# An antibody Fv against a RelE/StbE mRNA interferase

The surface covered by this antibody was mostly helical, mixing exposed hydrophobic side chains with charged ones and bordered by a strand near the N-terminus. It belonged to the mRNA interferase RelE/StbE from Bacteroidota. Every structure and binding effect described here was computed, not measured.

Target sequence: MEIRINKTFLKELAKIPRGQRKKVETFLFDHLQEYNHLFDIPGLKKLQGYKNYYRLRFGNYRAGIRYENNTIYFERLLHRKDMYKFYP

Starting Fv: VH: QVQLLESGGKLVKPGGSLRLSCAASGFTFGYYHMIWIRQAPGKGLEWISYINNDGSDRIYADSLMGRFTISRDNAKNSLYLQMNSLRTEDTAVYYCARMITIKTEDEERPGFLLHWGQGTLVTVSS VL: DIVMTQSPLSLPVTPGEPASISCRSSQSLREDDINRTVEWYLQKPGQSPQLLIYLVSILESGVPDRFSGSGSGTDFTLKISRVEAEDAGVYYCMQSYKYPPTFGGGTKVEIK

Numbering runs sequentially along each chain, without an antibody numbering scheme. Each design was built on the running best, initially the starting Fv, and compared with it.

## Heavy-chain Y32F/T101I, light-chain Y54P/L59P

Carrying Y32F/T101I/Y54P/L59P, the binder was predicted to attach less firmly. Heavy-chain Tyr32 had hydrogen-bonded to the backbone of target Phe29 and Asp30, and light-chain Tyr54 to target Glu25. Both hydroxyls disappeared, and the prolines may have distorted the CDR-L2 region. No reliable pose emerged.

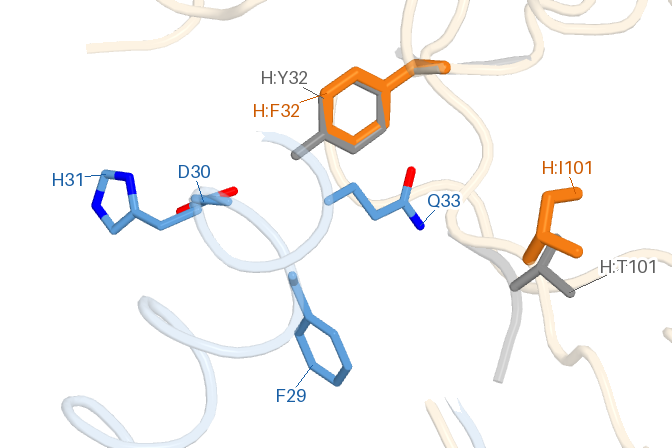
Heavy-chain Y32F/T101I overlaid on the earlier pose near target Phe29, Asp30 and Gln33, with old side chains gray, new ones orange and target residues blue. In every panel, a dashed line is a polar contact in that particular model; the description keeps to bonds found in a majority of the models.

## Heavy-chain Y31V/D106N, light-chain Y54L/L59S

Predicted binding after Y31V/D106N/Y54L/L59S was reduced, and the pose uncertain. Asparagine could not keep heavy-chain Asp106's salt bridge to target Arg4, nor leucine light-chain Tyr54's hydrogen bond to target Glu25. Either loss could have mattered.

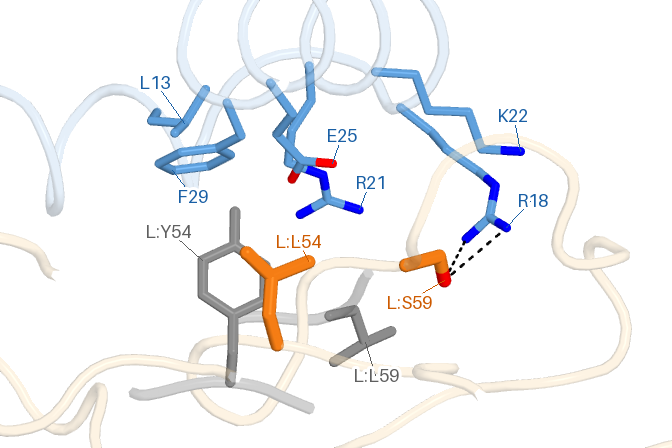
Light-chain Y54L/L59S near target Arg21, Glu25 and Phe29.

## Heavy-chain Y31K, light-chain R36Q/I58Y

Between the running best and Y31K/R36Q/I58Y, the prediction favored neither. Heavy-chain Tyr31 had rested against target Gln33 and Glu34; lysine added hydrogen bonds there and to target Asn36. Light-chain Tyr58 reached target Leu10 as well as Ala14, but light-chain Gln36 gave up arginine's packing on target Lys7 and Leu10. Gains and losses perhaps cancelled, and the starting Fv stayed.

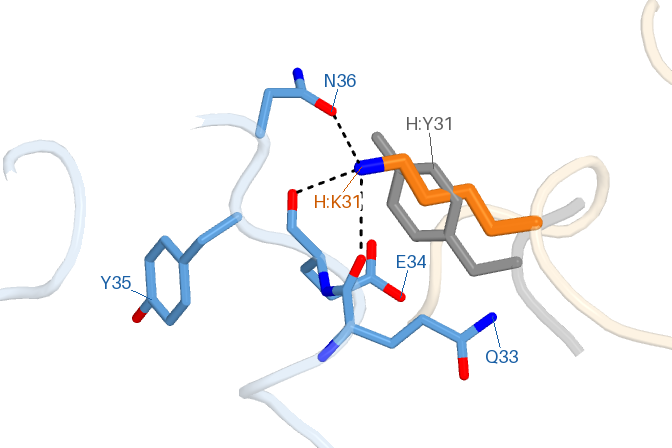
Heavy-chain Y31K beside target Gln33, Glu34 and Asn36.

## Heavy-chain T28I/Y32N, light-chain L55I

T28I/Y32N/L55I lowered predicted affinity and left no dependable pose. Isoleucine lacked the hydroxyl with which heavy-chain Thr28 could bond to target Glu34, and asparagine removed the heavy-chain Tyr32 ring from target Gln33. Light-chain Leu55, which had contacted target Leu10, also changed shape.

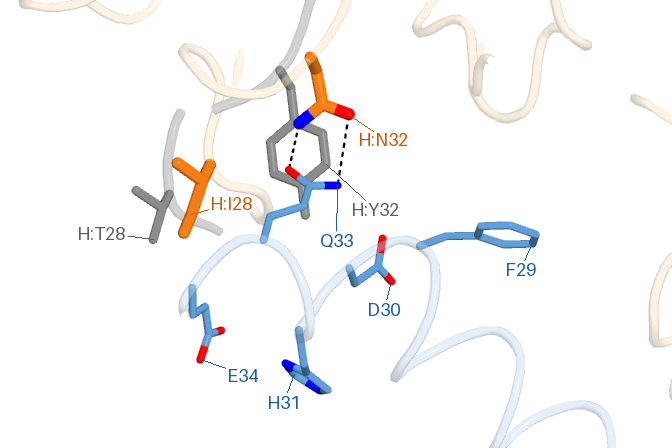
Heavy-chain T28I/Y32N near target Asp30, Gln33 and Glu34.

## Heavy-chain I102F, light-chain D33S

With I102F/D33S, the binder was expected to hold less firmly. Heavy-chain Ile102, in CDR-H3, had sat among target Ile5, Leu10 and Phe29, whereas light-chain Asp33 had made no stable contact. The larger ring may have fitted poorly in this version of the loop, though the model was too uncertain to say.

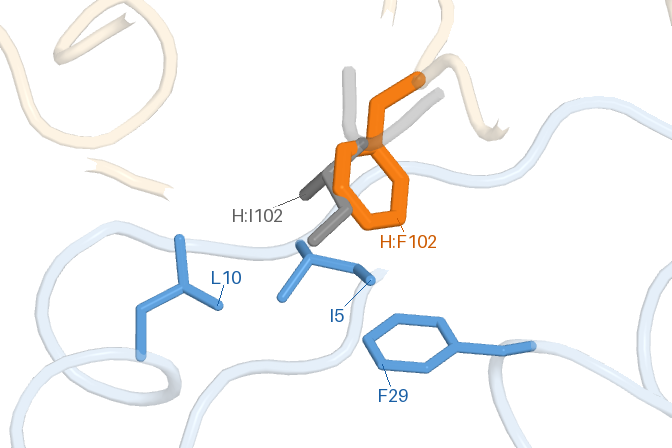
Heavy-chain I102F overlaid on the earlier pose, with target Ile5, Leu10 and Phe29.

## Heavy-chain Y32L/H115W, light-chain D32L

After Y32L/H115W/D32L, modelled binding weakened and the placement became unreliable. The leucines removed heavy-chain Tyr32's hydrogen-bonding ring and light-chain Asp32's salt bridge to target Lys7, plausibly a poor trade at these polar sites.

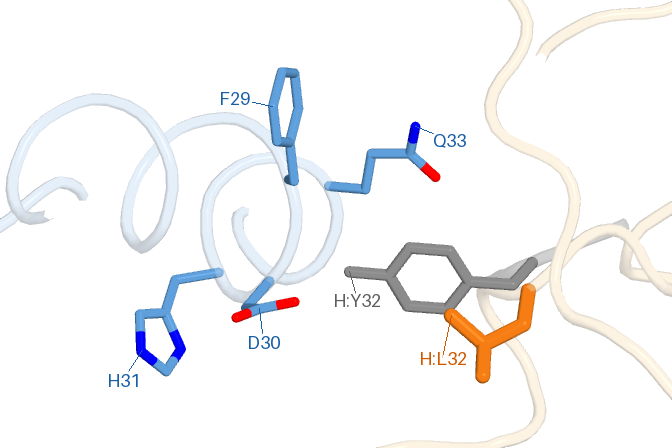
Heavy-chain Y32L overlaid on the earlier pose, near target Phe29, Asp30 and Gln33.

## Heavy-chain Y31K/Y32W, light-chain R36N

Of the running best and Y31K/Y32W/R36N, the better predicted binder was the variant. Heavy-chain Trp32 kept the packing on target Gln33 and traded tyrosine's backbone partners for a hydrogen bond to target Glu34. Heavy-chain Lys31 again reached target Asn36, while light-chain Asn36 made no lasting contact. The resemblance to the neutral Y31K/R36Q/I58Y design pointed to the tryptophan without proving it. This became the running best.

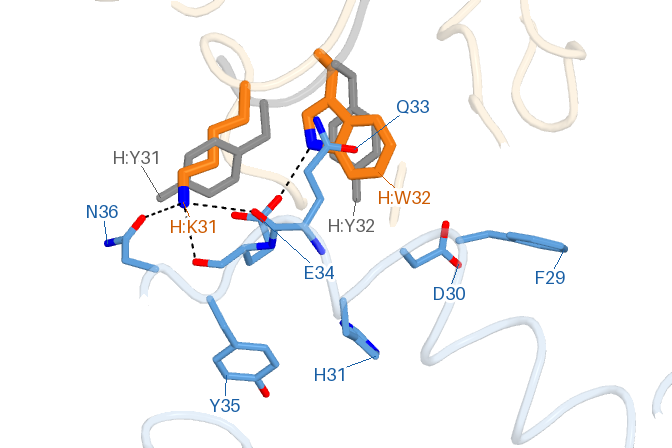
Heavy-chain Y31K/Y32W beside target Gln33, Glu34 and Asn36.

## Heavy-chain F27L/I102V/E105D, light-chain I34T

F27L/I102V/E105D/I34T sharply lowered computed affinity, with no trustworthy pose. Every substitution shrank a side chain. Valine at heavy-chain 102 may have underfilled the hydrophobic patch of target Ile5, Leu10 and Phe29.

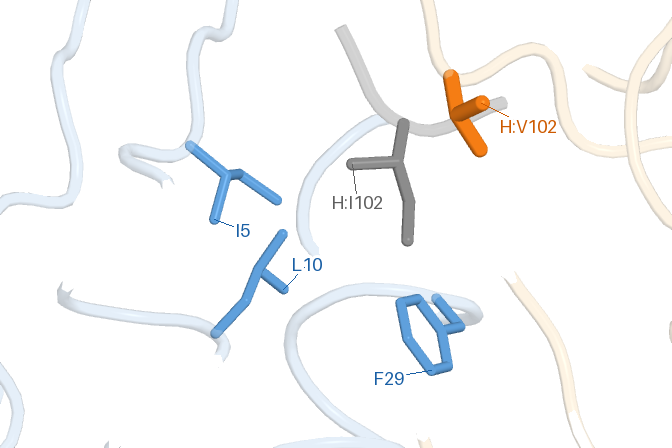
Heavy-chain I102V overlaid on the earlier pose, with target Ile5, Leu10 and Phe29.

## Heavy-chain I102R/T104K, light-chain E60P

Carrying I102R/T104K/E60P, the binder was predicted to attach far less firmly. No convincing complex formed, but the earlier pose suggested reasons: heavy-chain Arg102 would put charge into the hydrophobic patch, and heavy-chain Lys104 would face target Lys7, against which threonine had packed.

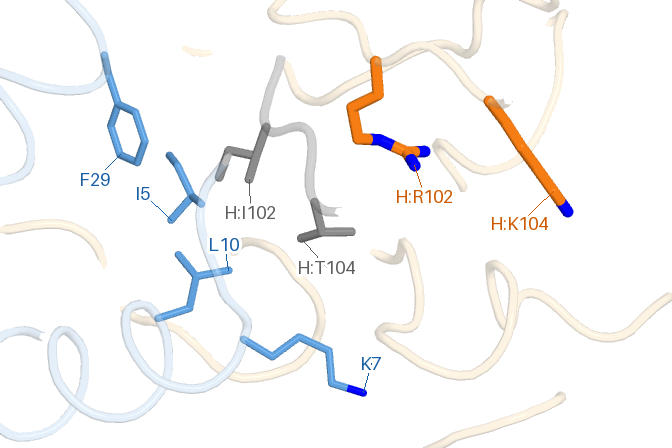
Heavy-chain I102R/T104K overlaid on the earlier pose, near target Ile5, Lys7, Leu10 and Phe29.

## Heavy-chain F112Y, light-chain S61Y

Predicted binding after F112Y/S61Y fell steeply, and the pose was unresolved. Light-chain Ser61 had nestled against target Lys22 and hydrogen-bonded to target Glu25, probably leaving little room for a ring. Heavy-chain Tyr112 also added a hydroxyl where phenylalanine had met target Phe29.

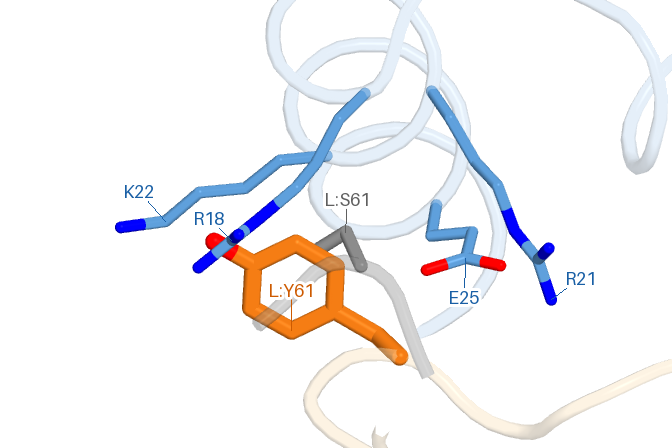
Light-chain S61Y near target Lys22 and Glu25.

## Heavy-chain T101Y/I102F/F112L

Between the running best and T101Y/I102F/F112L, the prediction preferred the variant, which was carried forward. Heavy-chain Phe102 exchanged target Leu10 for Ile3 while keeping Ile5 and Phe29, and heavy-chain Lys103 extended its backbone pairing along the target strand to Ile3. Heavy-chain Tyr101 gained a backbone hydrogen bond to target Gln33, and heavy-chain Leu112 stayed on target Phe29. Since I102F had earlier appeared in a losing design, its value may have depended on its neighbors, perhaps the smaller leucine.

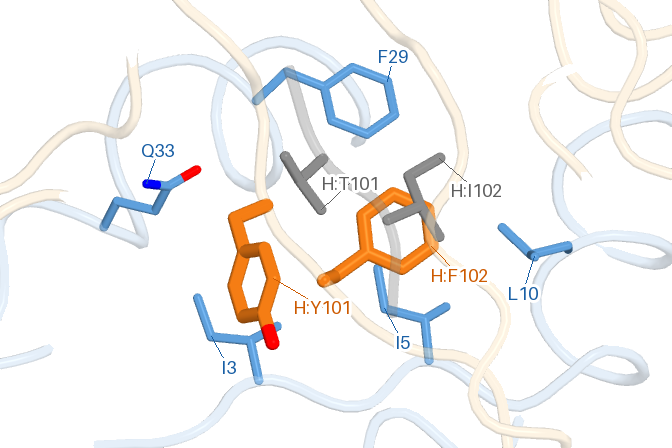
Heavy-chain T101Y/I102F with target Ile3, Ile5, Phe29 and Gln33.

## Heavy-chain W32Y/T104A

W32Y/T104A greatly lowered predicted affinity, leaving the placement in doubt. Heavy-chain Trp32 had by then spread across target Asp30, Gln33 and Glu34, a surface tyrosine probably covered less well. Alanine also trimmed heavy-chain Thr104 where it had touched target Lys7.

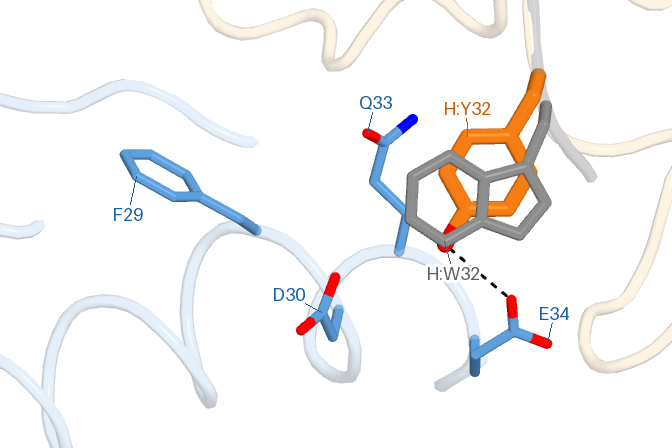
Heavy-chain W32Y near target Asp30, Gln33 and Glu34.

## Heavy-chain E107D, light-chain I58N

With E107D/I58N, the binder was expected to hold much less firmly, and it lacked a credible pose. Light-chain Ile58 had lain on target Leu10 and Ala14, a nonpolar spot that had accepted tyrosine but probably suited asparagine poorly. Shortening heavy-chain Glu107 may also have strained its salt bridge to target Arg4.

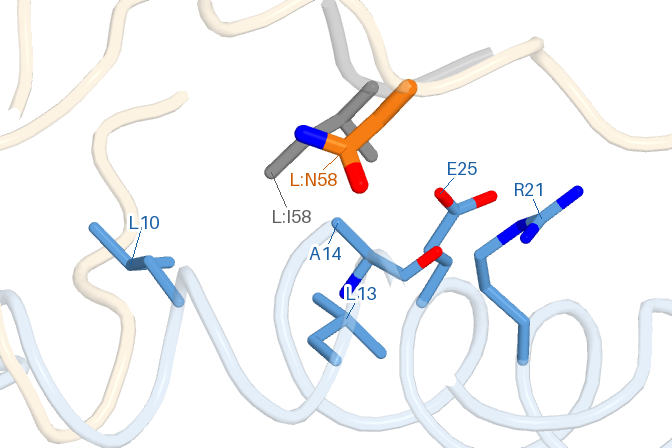
Light-chain I58N overlaid on the earlier pose, near target Leu10 and Ala14.

## Heavy-chain E105Q/L112F

Modelled binding after E105Q/L112F was greatly reduced. Heavy-chain Gln105 left target Asn6 and Lys7 for a backbone hydrogen bond to target Arg4, and heavy-chain Asp106 likewise switched from Lys7 to Arg4. Heavy-chain Phe112 still met target Phe29. Lost charge or crowding of heavy-chain Phe102 could have been responsible.

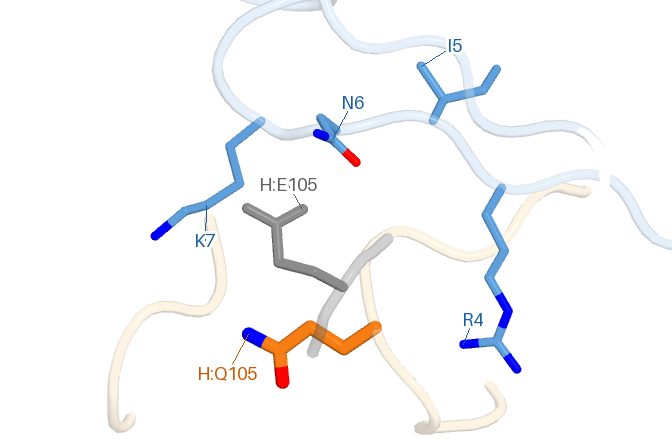
Heavy-chain E105Q near target Arg4, Asn6 and Lys7.

## Heavy-chain M99A/D106S/E108P

Of the running best and M99A/D106S/E108P, the running best was by far the better predicted binder. Heavy-chain Met99 had only grazed the target, but heavy-chain Asp106 and Glu108 had formed salt bridges with target Lys7. These vanished, along with the loop's contacts to target Ile3, suggesting that the acidic stretch had helped seat CDR-H3.

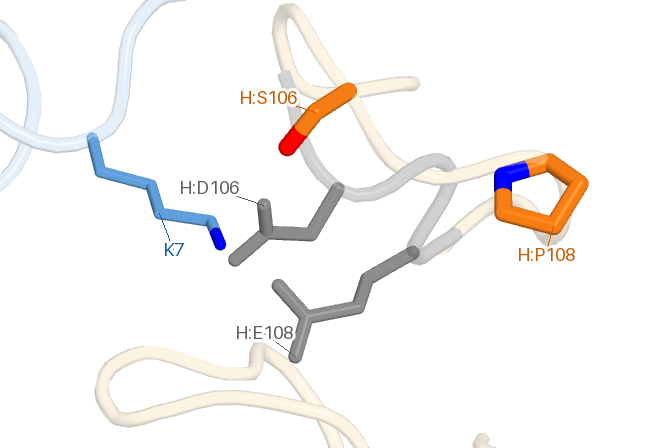
Heavy-chain D106S/E108P beside target Lys7.

## Heavy-chain W32Y, light-chain I34Y

W32Y/I34Y cut computed affinity heavily and gave no reliable pose. Light-chain Ile34 had merely brushed target Lys7. This second large drop involving W32Y strengthened the case for heavy-chain Trp32, although the reversion was never tested alone.

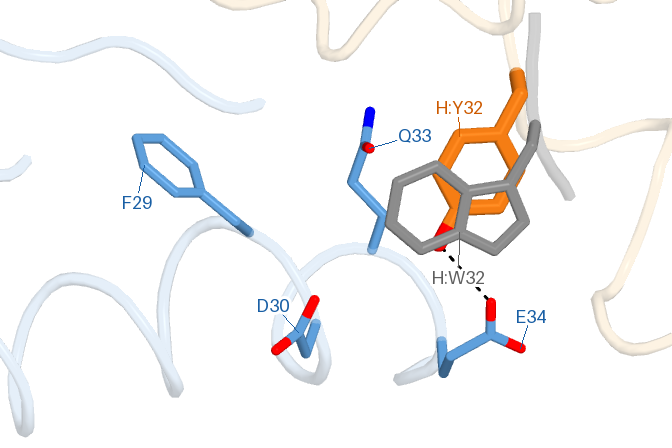
Heavy-chain W32Y with target Phe29, Asp30, Gln33 and Glu34.

## Heavy-chain I100V, light-chain E60L

Carrying I100V/E60L, the binder was predicted to attach more firmly, and it became the running best. Heavy-chain Val100 preserved isoleucine's contact with target Phe29. Light-chain Glu60 had sat near the like-charged target Glu25, and leucine, though hardly in contact, presumably relieved that repulsion without the backbone constraint of the earlier proline. Heavy-chain Lys103 gained a salt bridge to target Glu2, while heavy-chain Asp106 and Glu107 lost theirs.

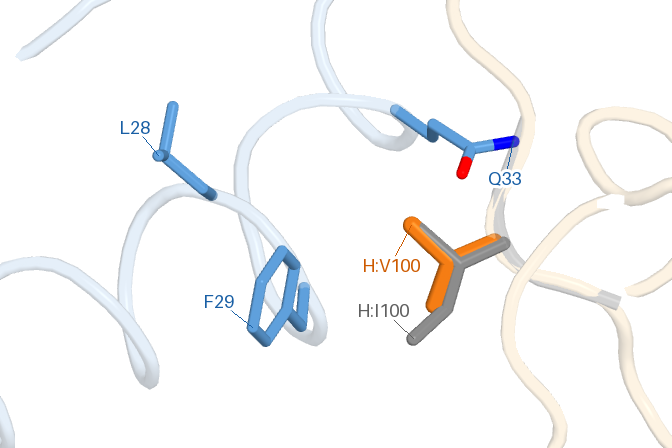
Heavy-chain I100V near target Leu28, Phe29 and Gln33.

## Heavy-chain T28L/M99A/T104I, light-chain S96V

Predicted binding after T28L/M99A/T104I/S96V improved, and the substitutions were kept. Heavy-chain Ile104 packed against target Leu10, which threonine had only skimmed, plausibly extending the hydrophobic contact. Heavy-chain Leu28 retained a backbone hydrogen bond to target Glu34 and replaced threonine's side-chain bond with packing. Heavy-chain Ala99 and light-chain Val96 made little or no contact, so their contributions were unclear.

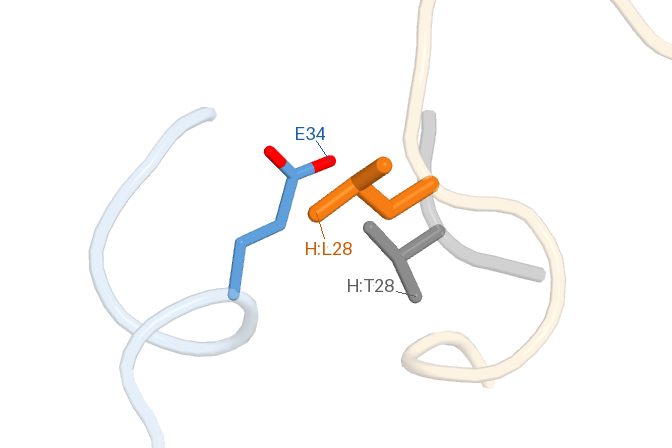
Heavy-chain T28L beside target Glu34.

## What this target wants from a binder

The best design combined heavy-chain T28L/Y31K/Y32W/M99A/I100V/T101Y/I102F/T104I/F112L with light-chain R36N/E60L/S96V. It had a confidently modelled interface and was predicted to bind far better than the starting Fv.

Final Fv: VH: QVQLLESGGKLVKPGGSLRLSCAASGFLFGKWHMIWIRQAPGKGLEWISYINNDGSDRIYADSLMGRFTISRDNAKNSLYLQMNSLRTEDTAVYYCARAVYFKIEDEERPGLLLHWGQGTLVTVSS VL: DIVMTQSPLSLPVTPGEPASISCRSSQSLREDDINNTVEWYLQKPGQSPQLLIYLVSILLSGVPDRFSGSGSGTDFTLKISRVEAEDAGVYYCMQVYKYPPTFGGGTKVEIK

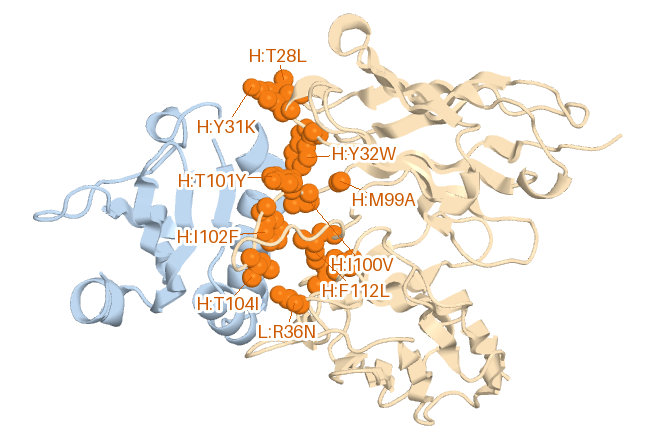
The final complex, with the target pale blue, the binder pale orange and side chains that differ from the start as orange spheres.

No substitution was tested alone, so these preferences remain inferences. The predictions favored hydrophobic CDR-H3 side chains over target Ile3, Ile5, Leu10 and Phe29: phenylalanine at heavy-chain 102, with aliphatic residues at 100, 104 and 112. Heavy-chain Lys103 paired its backbone with the target strand and its charge with target Glu2, while the loop's acidic residues faced target Arg4 and Lys7.

Around target Asp30, Gln33 and Glu34, the models favored the broad ring of heavy-chain Trp32, supported by heavy-chain Lys31 and Arg98. Around target Glu25, they favored keeping the hydrogen bonds of light-chain Tyr54 and Ser61, with an uncharged leucine at light-chain 60.

The predictions argued against charge in the hydrophobic patch, stripping acids from CDR-H3, shrinking heavy-chain Trp32, bulk at light-chain 61 and a small polar residue at light-chain 58. Every design that introduced a proline was also predicted to bind more weakly.